Redesigning a three-helix minibinder against a DUF4268 domain-containing protein

Target, a bacterial DUF4268 domain-containing protein (possibly one domain of it): MTANYKLDAMLELRKYLWKELYTRNIFDEEEYWSDNLNENIIPIIPVQQVAEMNQFLSGKKHIVYDKIGLSYEDNWLICCEQIMFTLYSTSVAEINEIRNYMTDEFRRMDESARDINKWTGLSDKFKFHSIWVADISPTAPSEELQGFFSAEVILEVKYSRITDAVGRFL
Starting binder, a minibinder of 66 residues: HLSLKEQVQALEEESHQYKMEHAVRFLVRKHLYIGRKAVKQGNDAQAREAIAILRTLLRKAREAQQ

Backbone model:
Amino acid sequence: MTANYKLDAMLELRKYLWKELYTRNIFDEEEYWSDNLNENIIPIIPVQQVAEMNQFLSGKKHIVYDKIGLSYEDNWLICCEQIMFTLYSTSVAEINEIRNYMTDEFRRMDESARDINKWTGLSDKFKFHSIWVADISPTAPSEELQGFFSAEVILEVKYSRITDAVGRFL
Amino acid sequence: HLSLKEQVQALEEESHQYKMEHAVRFLVRKHLYIGRKAVKQGNDAQAREAIAILRTLLRKAREAQQ
């Protein structure tokens, strides 16, 4: 059995956040169906994809992210990552709703890590230990998207990659 | 002449003068955050690295605008 090196905790977190956002009616999943790709698009995209997604996301609320840094704790057993999310919408109220979700859900770290770890869509290769809002910005008009407002949320995430008995990642 | 903190602040003020593609603006904002945090933590090497990246991004943005 060999480790799957394509697994990424941020991709798992992205899927979890999307599921939370649409099941809470903060986003409407149907708004993000792409006829061209014949698939539902998750409007939480890495910064490297923003240019190609720009037209599809025009006028629609969405989130852009990038990793800021990676460090390790507990003798290299716990990965700690910071991720910058920029929230975009034409409505300040929608920005505030997304940010309030993130600050409320990730203020009580043990509970939020418990919920993602119980989620049946999570790969059995990861365990999250904490998800914490490390910083936020005020909402302001976006300089990069005309007609949009934006705000930043920095998440700090601690997780482990699950291993077998001899320490190989599953 | 200028402290690392003042250099980050000056780069932030300069960044508002230019139009930028979305991805470039995001990266400018990211490295401003990294720079400010590095200055607060006293990590001069990381602050200088963020400043260098910002200067490159802003130079390219200025040149692309003209």

The structures here are predicted, and the binding outcomes are scored from those predictions; nothing has been measured. Each design changes the current lead and replaces it only if its predicted binding is better.

The site on the target combines three surfaces. Helix residues V47, V50 and N54 sit beside strands that carry H62, V64, Y65, D66, K67, I68, Q82, M84, T86, Y88, D135, S150, E152 and I154. A loop adds E143, E144 and L145. The middle is largely greasy, with acidic groups around it: D66 on one side, E143, E144 and E152 on another.

The starting binder meets this site mainly with its second helix. F26 fills the centre, touching V47, V64, Y65, D66, M84 and T86. Y33 lies against I68, M84, D135 and I154, and I34 against I68. H22 contacts V50, Y88, E144 and L145. R25 and R29 pair with the loop and strand acids, K30 pairs with D66, and K37 hydrogen-bonds to Q82. From helix 1, H16 reaches E143.

1. The first design combines A23M and R29Y, both in helix 2. A23 is a small residue with only light contact to V47 and V50; R29 forms salt bridges with E144 and E152. Predicted binding is sharply reduced, and the starting binder remains the current lead. The model finds no reliable placement for this variant, so new contacts cannot be read. Tyrosine cannot replace arginine's positive charge beside two acids, which may contribute, but the larger side chain at 23 changes at the same time.

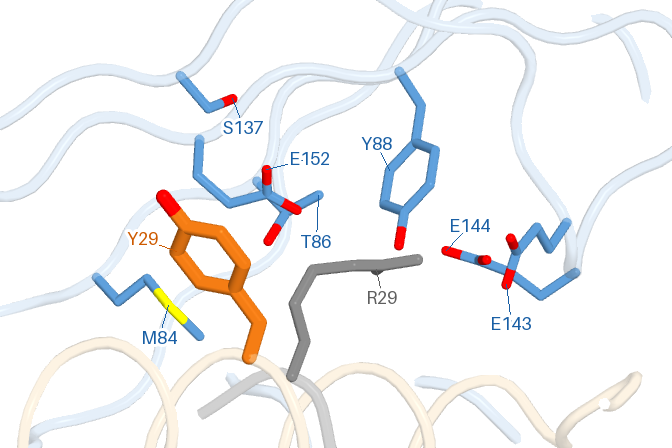
Close-up of R29Y near M84, E143, E144 and E152 of the target, with the old side chain in gray, the new one in orange and target residues in blue. Here and below, any dashes link polar atoms that lie close in one sampled model; some don't hold up in repeat predictions, and the text doesn't count them.

2. Next come F26R and I34V. F26 is the central aromatic contact, and I34 touches I68 of the target. The pair is computed to be strongly unfavorable, and the lead is retained. No dependable pose emerges. A likely factor is the placing of a charged arginine where phenylalanine met V47, V64 and M84, although D66 is also nearby. The milder trimming of I34 cannot be judged separately.

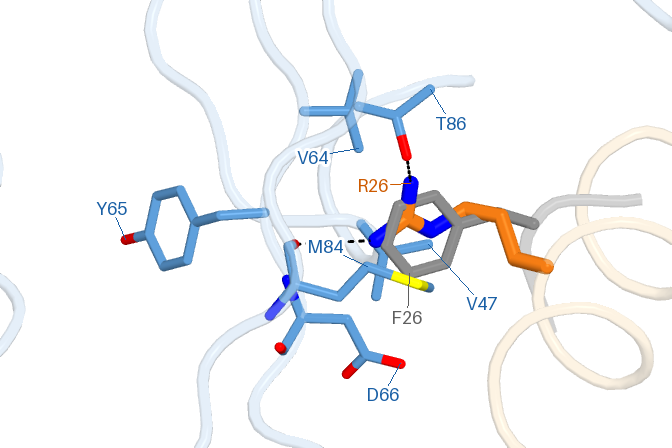
Close-up of F26R among the target's V47, V64, Y65, D66, M84 and T86.

3. This design pairs R29Y with K30F. In the current lead, R29 bridges E144 and E152, while K30 lies against D66 and M84 and forms a salt bridge with D66. Predicted affinity falls steeply, so neither substitution is kept. The binder's position is again uncertain. Together the changes remove two positive charges facing target acids, a plausible reason for the loss.

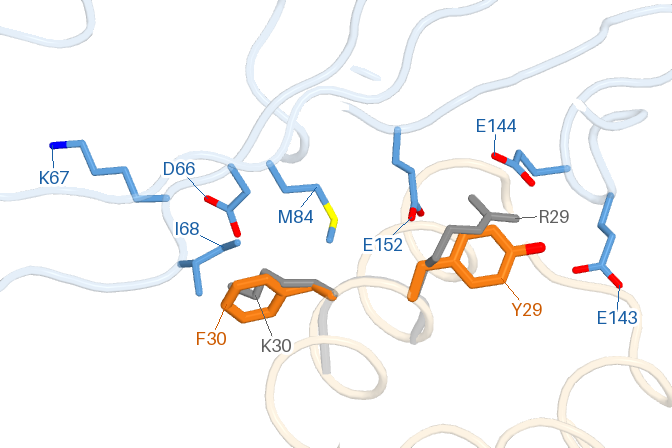
Close-up of K30F and R29Y, laid onto the earlier design's pose, near D66, M84, E144 and E152 of the target.

4. Attention moves to helix 3 with L57Y and A64K. Neither L57 nor A64 has a steady contact with the target. The design scores above the lead and replaces it, so Y57 and K64 are carried forward. The new side chains make no steady target contact either. The contacts therefore do not explain the gain, and the two substitutions cannot be ranked against each other.

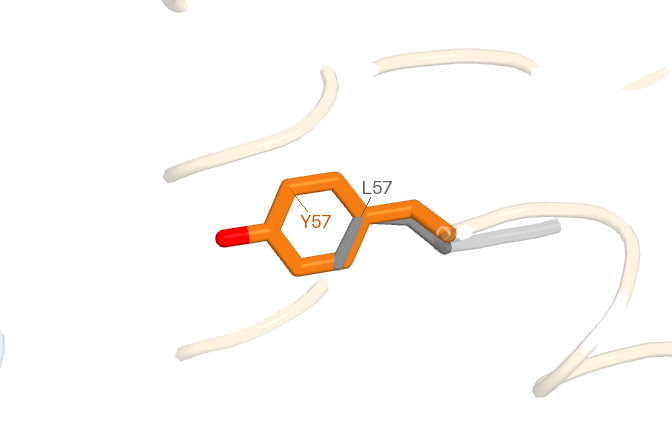
Close-up of L57Y on helix 3, where no target residue is close enough to be drawn.

5. F26M and R29Q are tried together on the new lead. F26 still occupies the centre of the site, and R29 still bridges E144 and E152. This combination is predicted to impair binding severely, and the lead stands. Here the pose can be read: M26 keeps V47, V64 and T86 but loses Y65, D66 and M84, while Q29 only grazes E143, E144 and E152. K30 also loses M84. Methionine is greasy but not aromatic, and glutamine is uncharged, so both changes may weaken the fit.

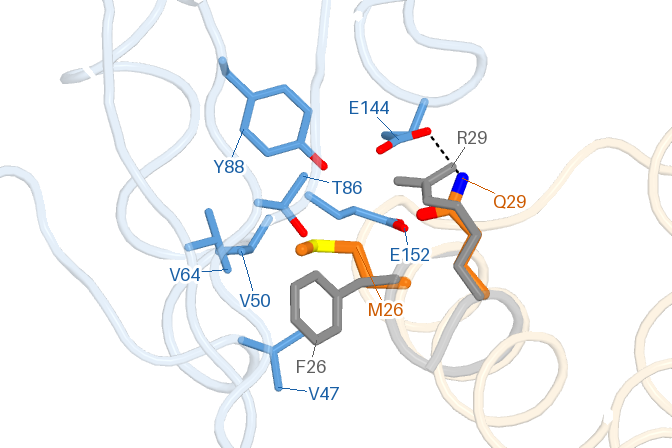
Close-up of F26M and R29Q near V47, V64, T86, E144 and E152 of the target.

6. R25G and L27G strip two side chains from helix 2. R25 contacts E143 and E144 and forms a salt bridge with E143; L27 rests against V47. Predicted binding is again much reduced, leaving the lead in place. G25 retains only a faint touch on E144, and G27 has no steady contact. H22 gains a hydrogen bond to N54 and contact with H62, but K30 loses its packing on D66 and Y33 its contact with M84. Glycine offers neither charge nor greasy surface, and it also loosens helices, so the separate costs remain unclear.

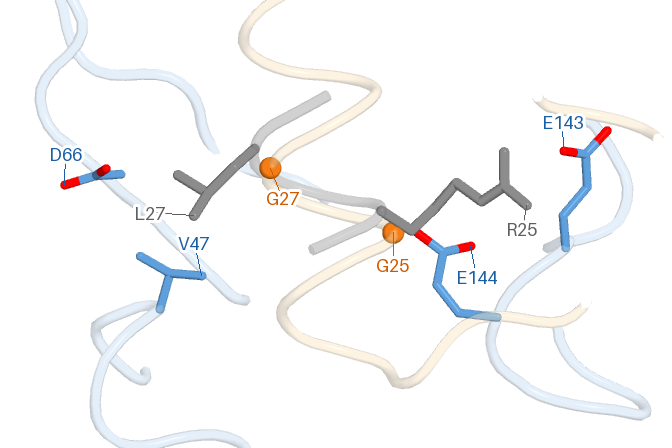
Close-up of R25G and L27G near V47, D66, E143 and E144 of the target.

7. Here L27E joins K37S. L27 touches V47, and K37 hydrogen-bonds to Q82. The design scores below the lead, a plain drop though not among the steepest, and is set aside. E27 now sits close to D66, an acid near an acid, and S37 has no steady contact. Y33 picks up a hydrogen bond to Q82 and R29 packs on E152, yet R25 loses E144, F26 loses T86 and K30 loses its packing on D66. Repulsion between E27 and D66 is a reasonable suspect.

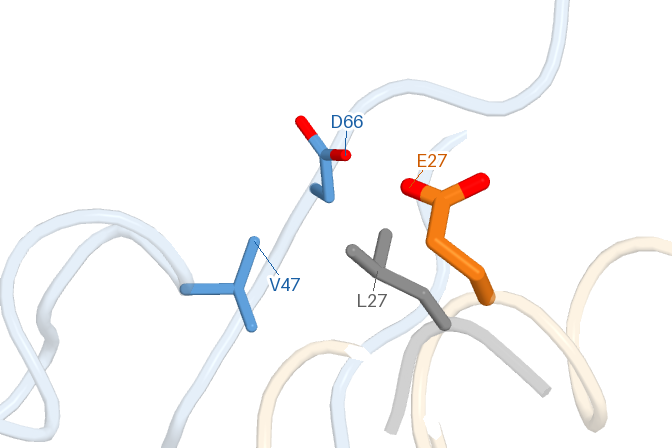
Close-up of L27E near V47 and D66 of the target.

8. F26D is combined with I34L. The first changes the central phenylalanine; the second swaps one greasy residue for another beside I68. Predicted affinity falls heavily, and the lead does not change. The model gives no trustworthy arrangement of the complex. Aspartate puts a negative charge into a mostly greasy pocket that also borders D66, which probably disfavors it. What I34L does alone remains unknown.

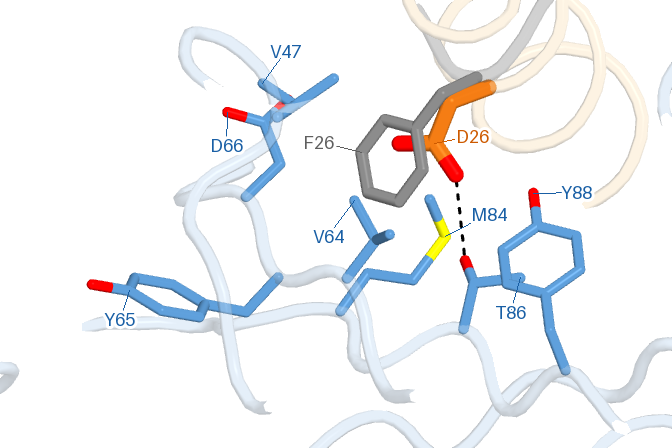
Close-up of F26D near V47, V64, Y65, D66 and M84 of the target.

9. The next pair is H22M and K37P. H22 packs on V50, Y88, E144 and L145 and hydrogen-bonds to Y88, while K37 hydrogen-bonds to Q82. The result is computed to be very unfavorable, and both original residues stay. No pose is predicted with confidence. Methionine can offer greasy contact but not histidine's hydrogen bonding, and proline fits poorly within a helix; either could matter.

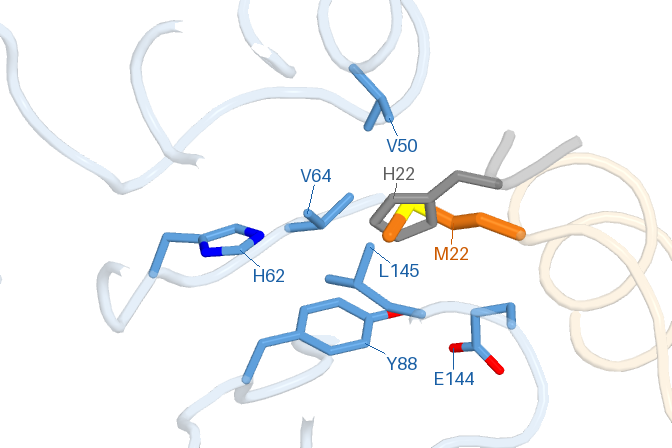
Close-up of H22M near V50, H62, Y88, E144 and L145 of the target.

10. F26P and I34D change the centre of the site and its I68 contact together. Predicted binding drops drastically, and the lead persists. The placement is too uncertain to interpret. Proline tends to disrupt a helix and lacks phenylalanine's aromatic ring, while D34 brings charge to a position that had met isoleucine, so the loss may have more than one source.

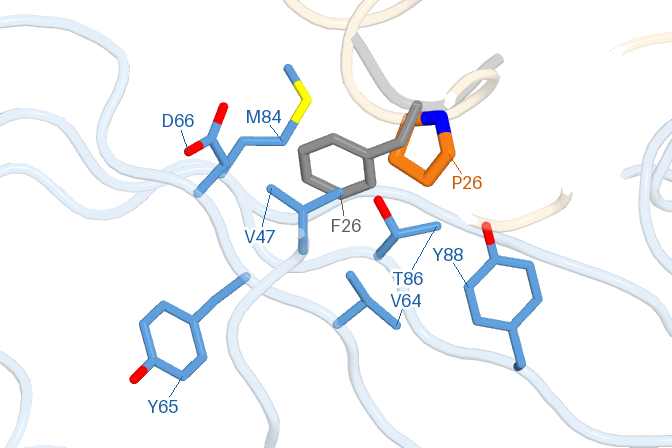
Close-up of F26P near V47, V64, Y65, D66 and M84 of the target.

11. This design carries R25P and Y33W. R25 pairs with E143 and also packs on E144; Y33 spans I68, M84, D135 and I154. The combination is predicted to impair binding by a wide margin, so the lead is unchanged. The model cannot settle the interface. Proline removes arginine's charge and may disturb the helix, which leaves open whether the bulkier tryptophan could be accepted by itself.

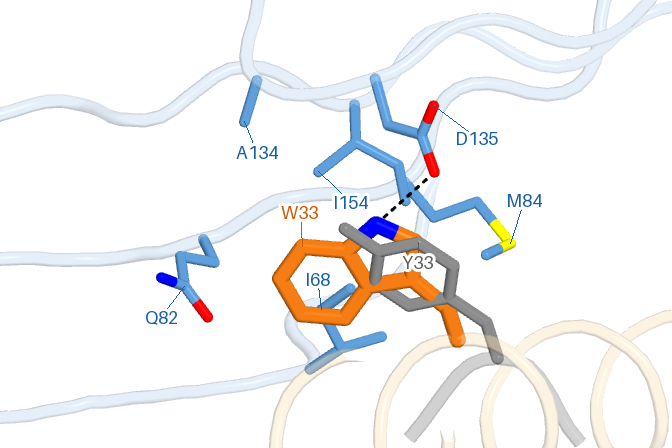
Close-up of Y33W near I68, M84, D135 and I154 of the target.

12. K30I and I34E exchange the character of two neighboring contacts. In the lead, K30 packs on D66, I68 and M84, forms a salt bridge with D66 and hydrogen-bonds to the backbone of K67; I34 packs on I68. Predicted affinity falls far below the lead's, and neither change survives. No firm pose is available. Isoleucine cannot pair with D66, and glutamate is a poor match for greasy I68, a simple account of the combined loss.

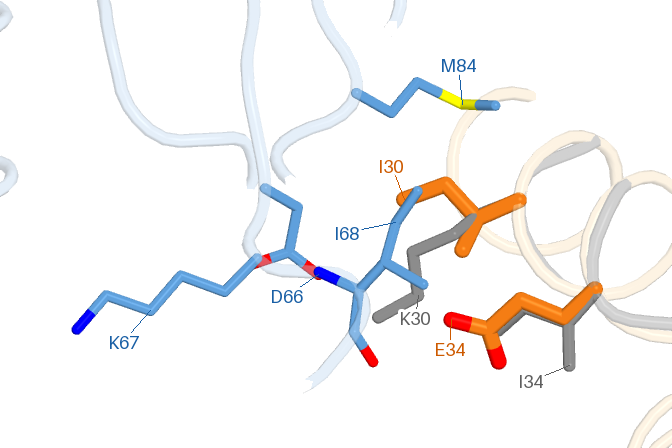
Close-up of K30I and I34E, laid onto the earlier design's pose, near D66, K67, I68 and M84 of the target.

13. R29E and I34T are introduced together. R29 bridges E144 and E152, and I34 covers I68. The design scores far below the lead, which is kept. Its contacts cannot be assigned reliably. R29E reverses the charge facing two target acids, so repulsion is likely to contribute; the more polar T34 may also suit I68 less well.

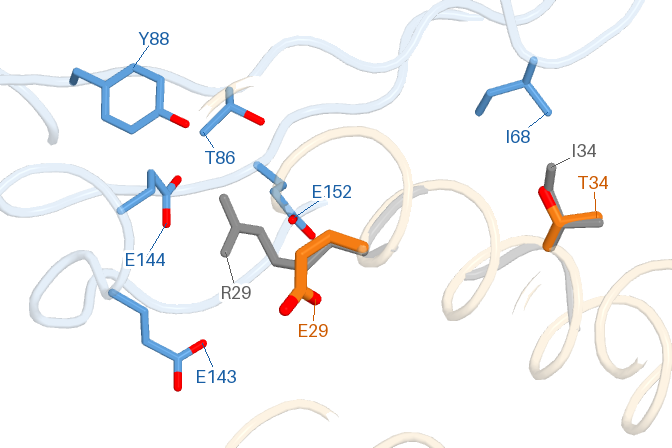
Close-up of R29E and I34T, laid onto the earlier design's pose, near I68, E143, E144 and E152 of the target.

14. Y33F and I34V are both conservative in size. Y33 touches I68, M84, D135 and I154, while I34 touches I68. Predicted binding is nevertheless reduced, plainly but less than in the harshest cases, and the lead holds. F33 keeps I68, D135 and I154 but loses M84; V34 hardly meets I68. R29 gains packing on E152, whereas K30 loses its packing on D66 and K37 its bond to Q82. The thinner contact is a modest explanation, with the two substitutions inseparable.

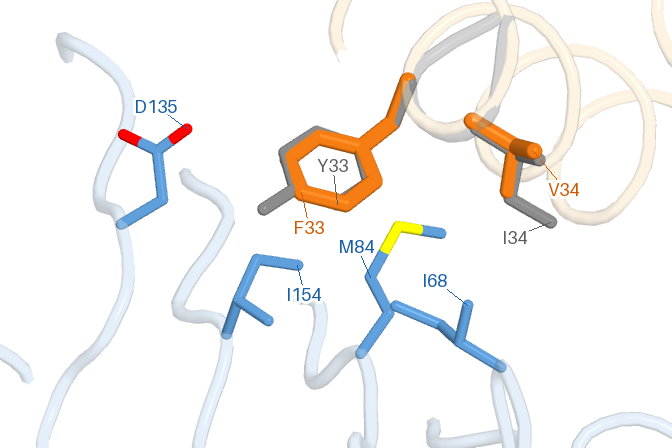
Close-up of Y33F and I34V near I68, M84, D135 and I154 of the target.

15. L4N, in helix 1, is paired with H22Q. L4 has no steady target contact; H22 packs on V50, Y88, E144 and L145 and hydrogen-bonds to Y88. Predicted binding is improved, and this design becomes the current lead, carrying N4 and Q22 alongside Y57 and K64. N4 remains clear of the target. Q22 keeps all four packing contacts and hydrogen-bonds to H62 instead of Y88, while A23 gains contact with V50. Glutamine's polar side chain evidently suits this mixed patch in the model, but L4N may share the credit.

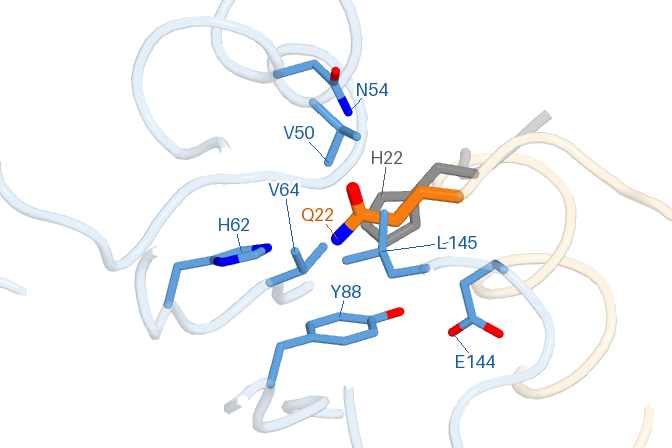
Close-up of H22Q near V50, H62, Y88, E144 and L145 of the target.

16. R29Q and Y33R are made on the new lead. R29 bridges E144 and E152, and Y33 covers I68, M84, D135 and I154. The outcome is a severe predicted loss, and the lead remains. The binder shifts: R33 now bridges E144 and E152, hydrogen-bonds to S150 and packs on M84, while Q29 packs on E143 and E144. F26 gains V50 and Y88, but Q22 trades its contacts with V50, Y88 and H62 for a hydrogen bond to N54. The new salt bridges evidently do not compensate, perhaps because Y33's aromatic contact with I68 and I154 is gone.

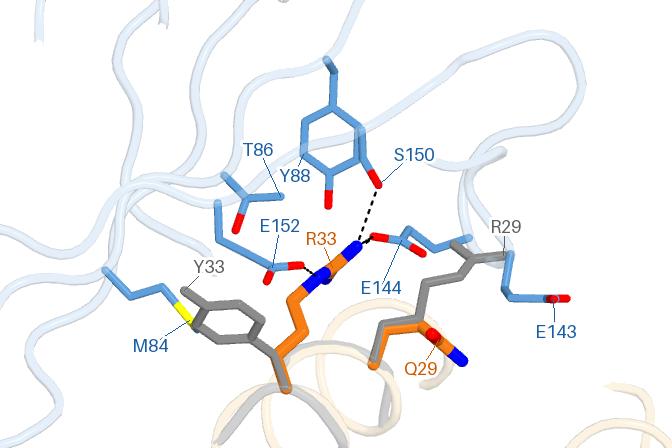
Close-up of Y33R and R29Q, with the old binder laid onto the new pose, near M84, E144, S150 and E152 of the target.

17. Q22N and L27A shorten two side chains. Q22 packs on V50, Y88, E144 and L145 and hydrogen-bonds to H62; L27 lies against V47. Predicted affinity falls dramatically, so Q22 and L27 stay. The model offers no secure pose. Asparagine is polar like glutamine but shorter, and alanine presents less greasy surface than leucine, so lost reach and lost packing are both possible causes.

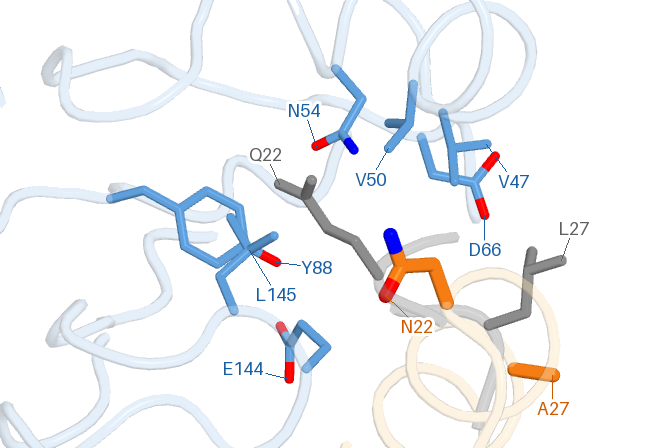
Close-up of Q22N and L27A near V47, V50, Y88, E144 and L145 of the target.

18. The last design joins H16A with K30Y. H16 packs on and hydrogen-bonds to E143; K30 packs on D66, I68 and M84 and forms a salt bridge with D66. Together they are computed to be highly unfavorable, and the lead is not replaced. The binding arrangement is unresolved. Alanine cannot supply histidine's side-chain hydrogen bond, and tyrosine lacks lysine's positive charge, so polar pairing is probably lost at two places.

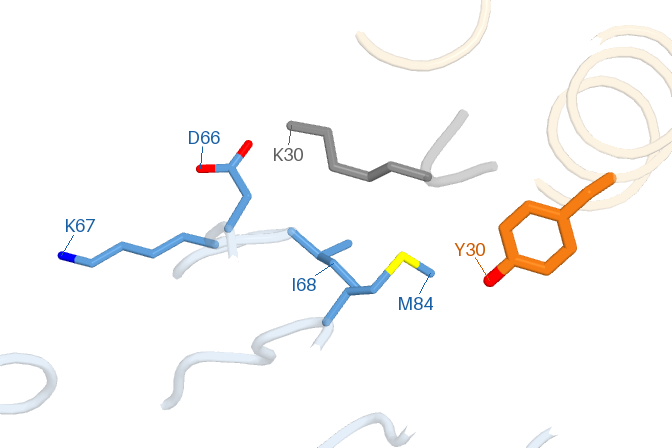
Close-up of K30Y, laid onto the earlier design's pose, near D66, K67, I68 and M84 of the target.

The best design overall is therefore the one reached with L4N and H22Q, which also carries L57Y and A64K. It scores far above the starting binder, and its interface is predicted with confidence.

Final binder: HLSNKEQVQALEEESHQYKMEQAVRFLVRKHLYIGRKAVKQGNDAQAREAIAILRTYLRKAREKQQ

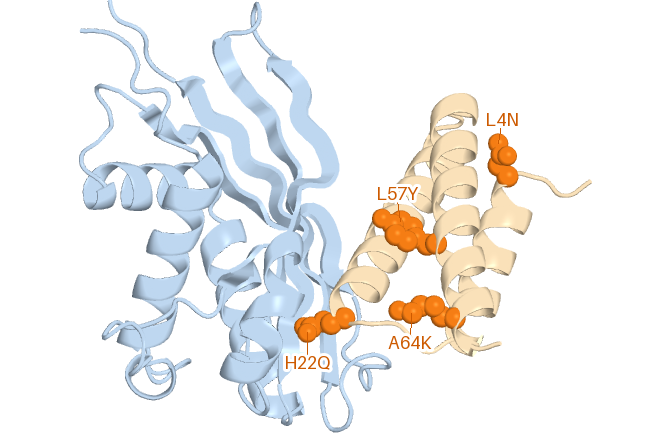
The whole final complex, with the target in pale blue, the binder in pale orange and the side chains that differ from the start as orange spheres.

What does this target want from a binder? The predictions favor a helix with a greasy, aromatic centre and positive charges placed to meet the surrounding acids. At 26, phenylalanine is preferred over every alternative tried: arginine, methionine, aspartate and proline, though each came with a second substitution. At 33, tyrosine is the safest choice; phenylalanine, tryptophan and arginine all appear in weaker designs, again with partners. Leucine at 27 and isoleucine at 34 supply smaller greasy contacts, to V47 and I68, and no replacement at either is part of an improvement.

Around that centre, the predictions favor arginine at 25 and 29, facing E143, E144 and E152, and lysine at 30, facing D66. Histidine at 16 and lysine at 37 add polar contacts to E143 and Q82, but the evidence for each is tied to other changes. Position 22 suits a polar side chain long enough to pack across V50, Y88, E144 and L145; glutamine is the best seen, while methionine and asparagine occur only in poorer designs.

The advice is to avoid acids facing the target's acids, to avoid proline or glycine within the contact helix, and not to assume that a new salt bridge repays lost aromatic packing. Helix 3 deserves attention too: Y57 and K64 accompany a predicted gain without touching the target, for reasons the contacts leave open.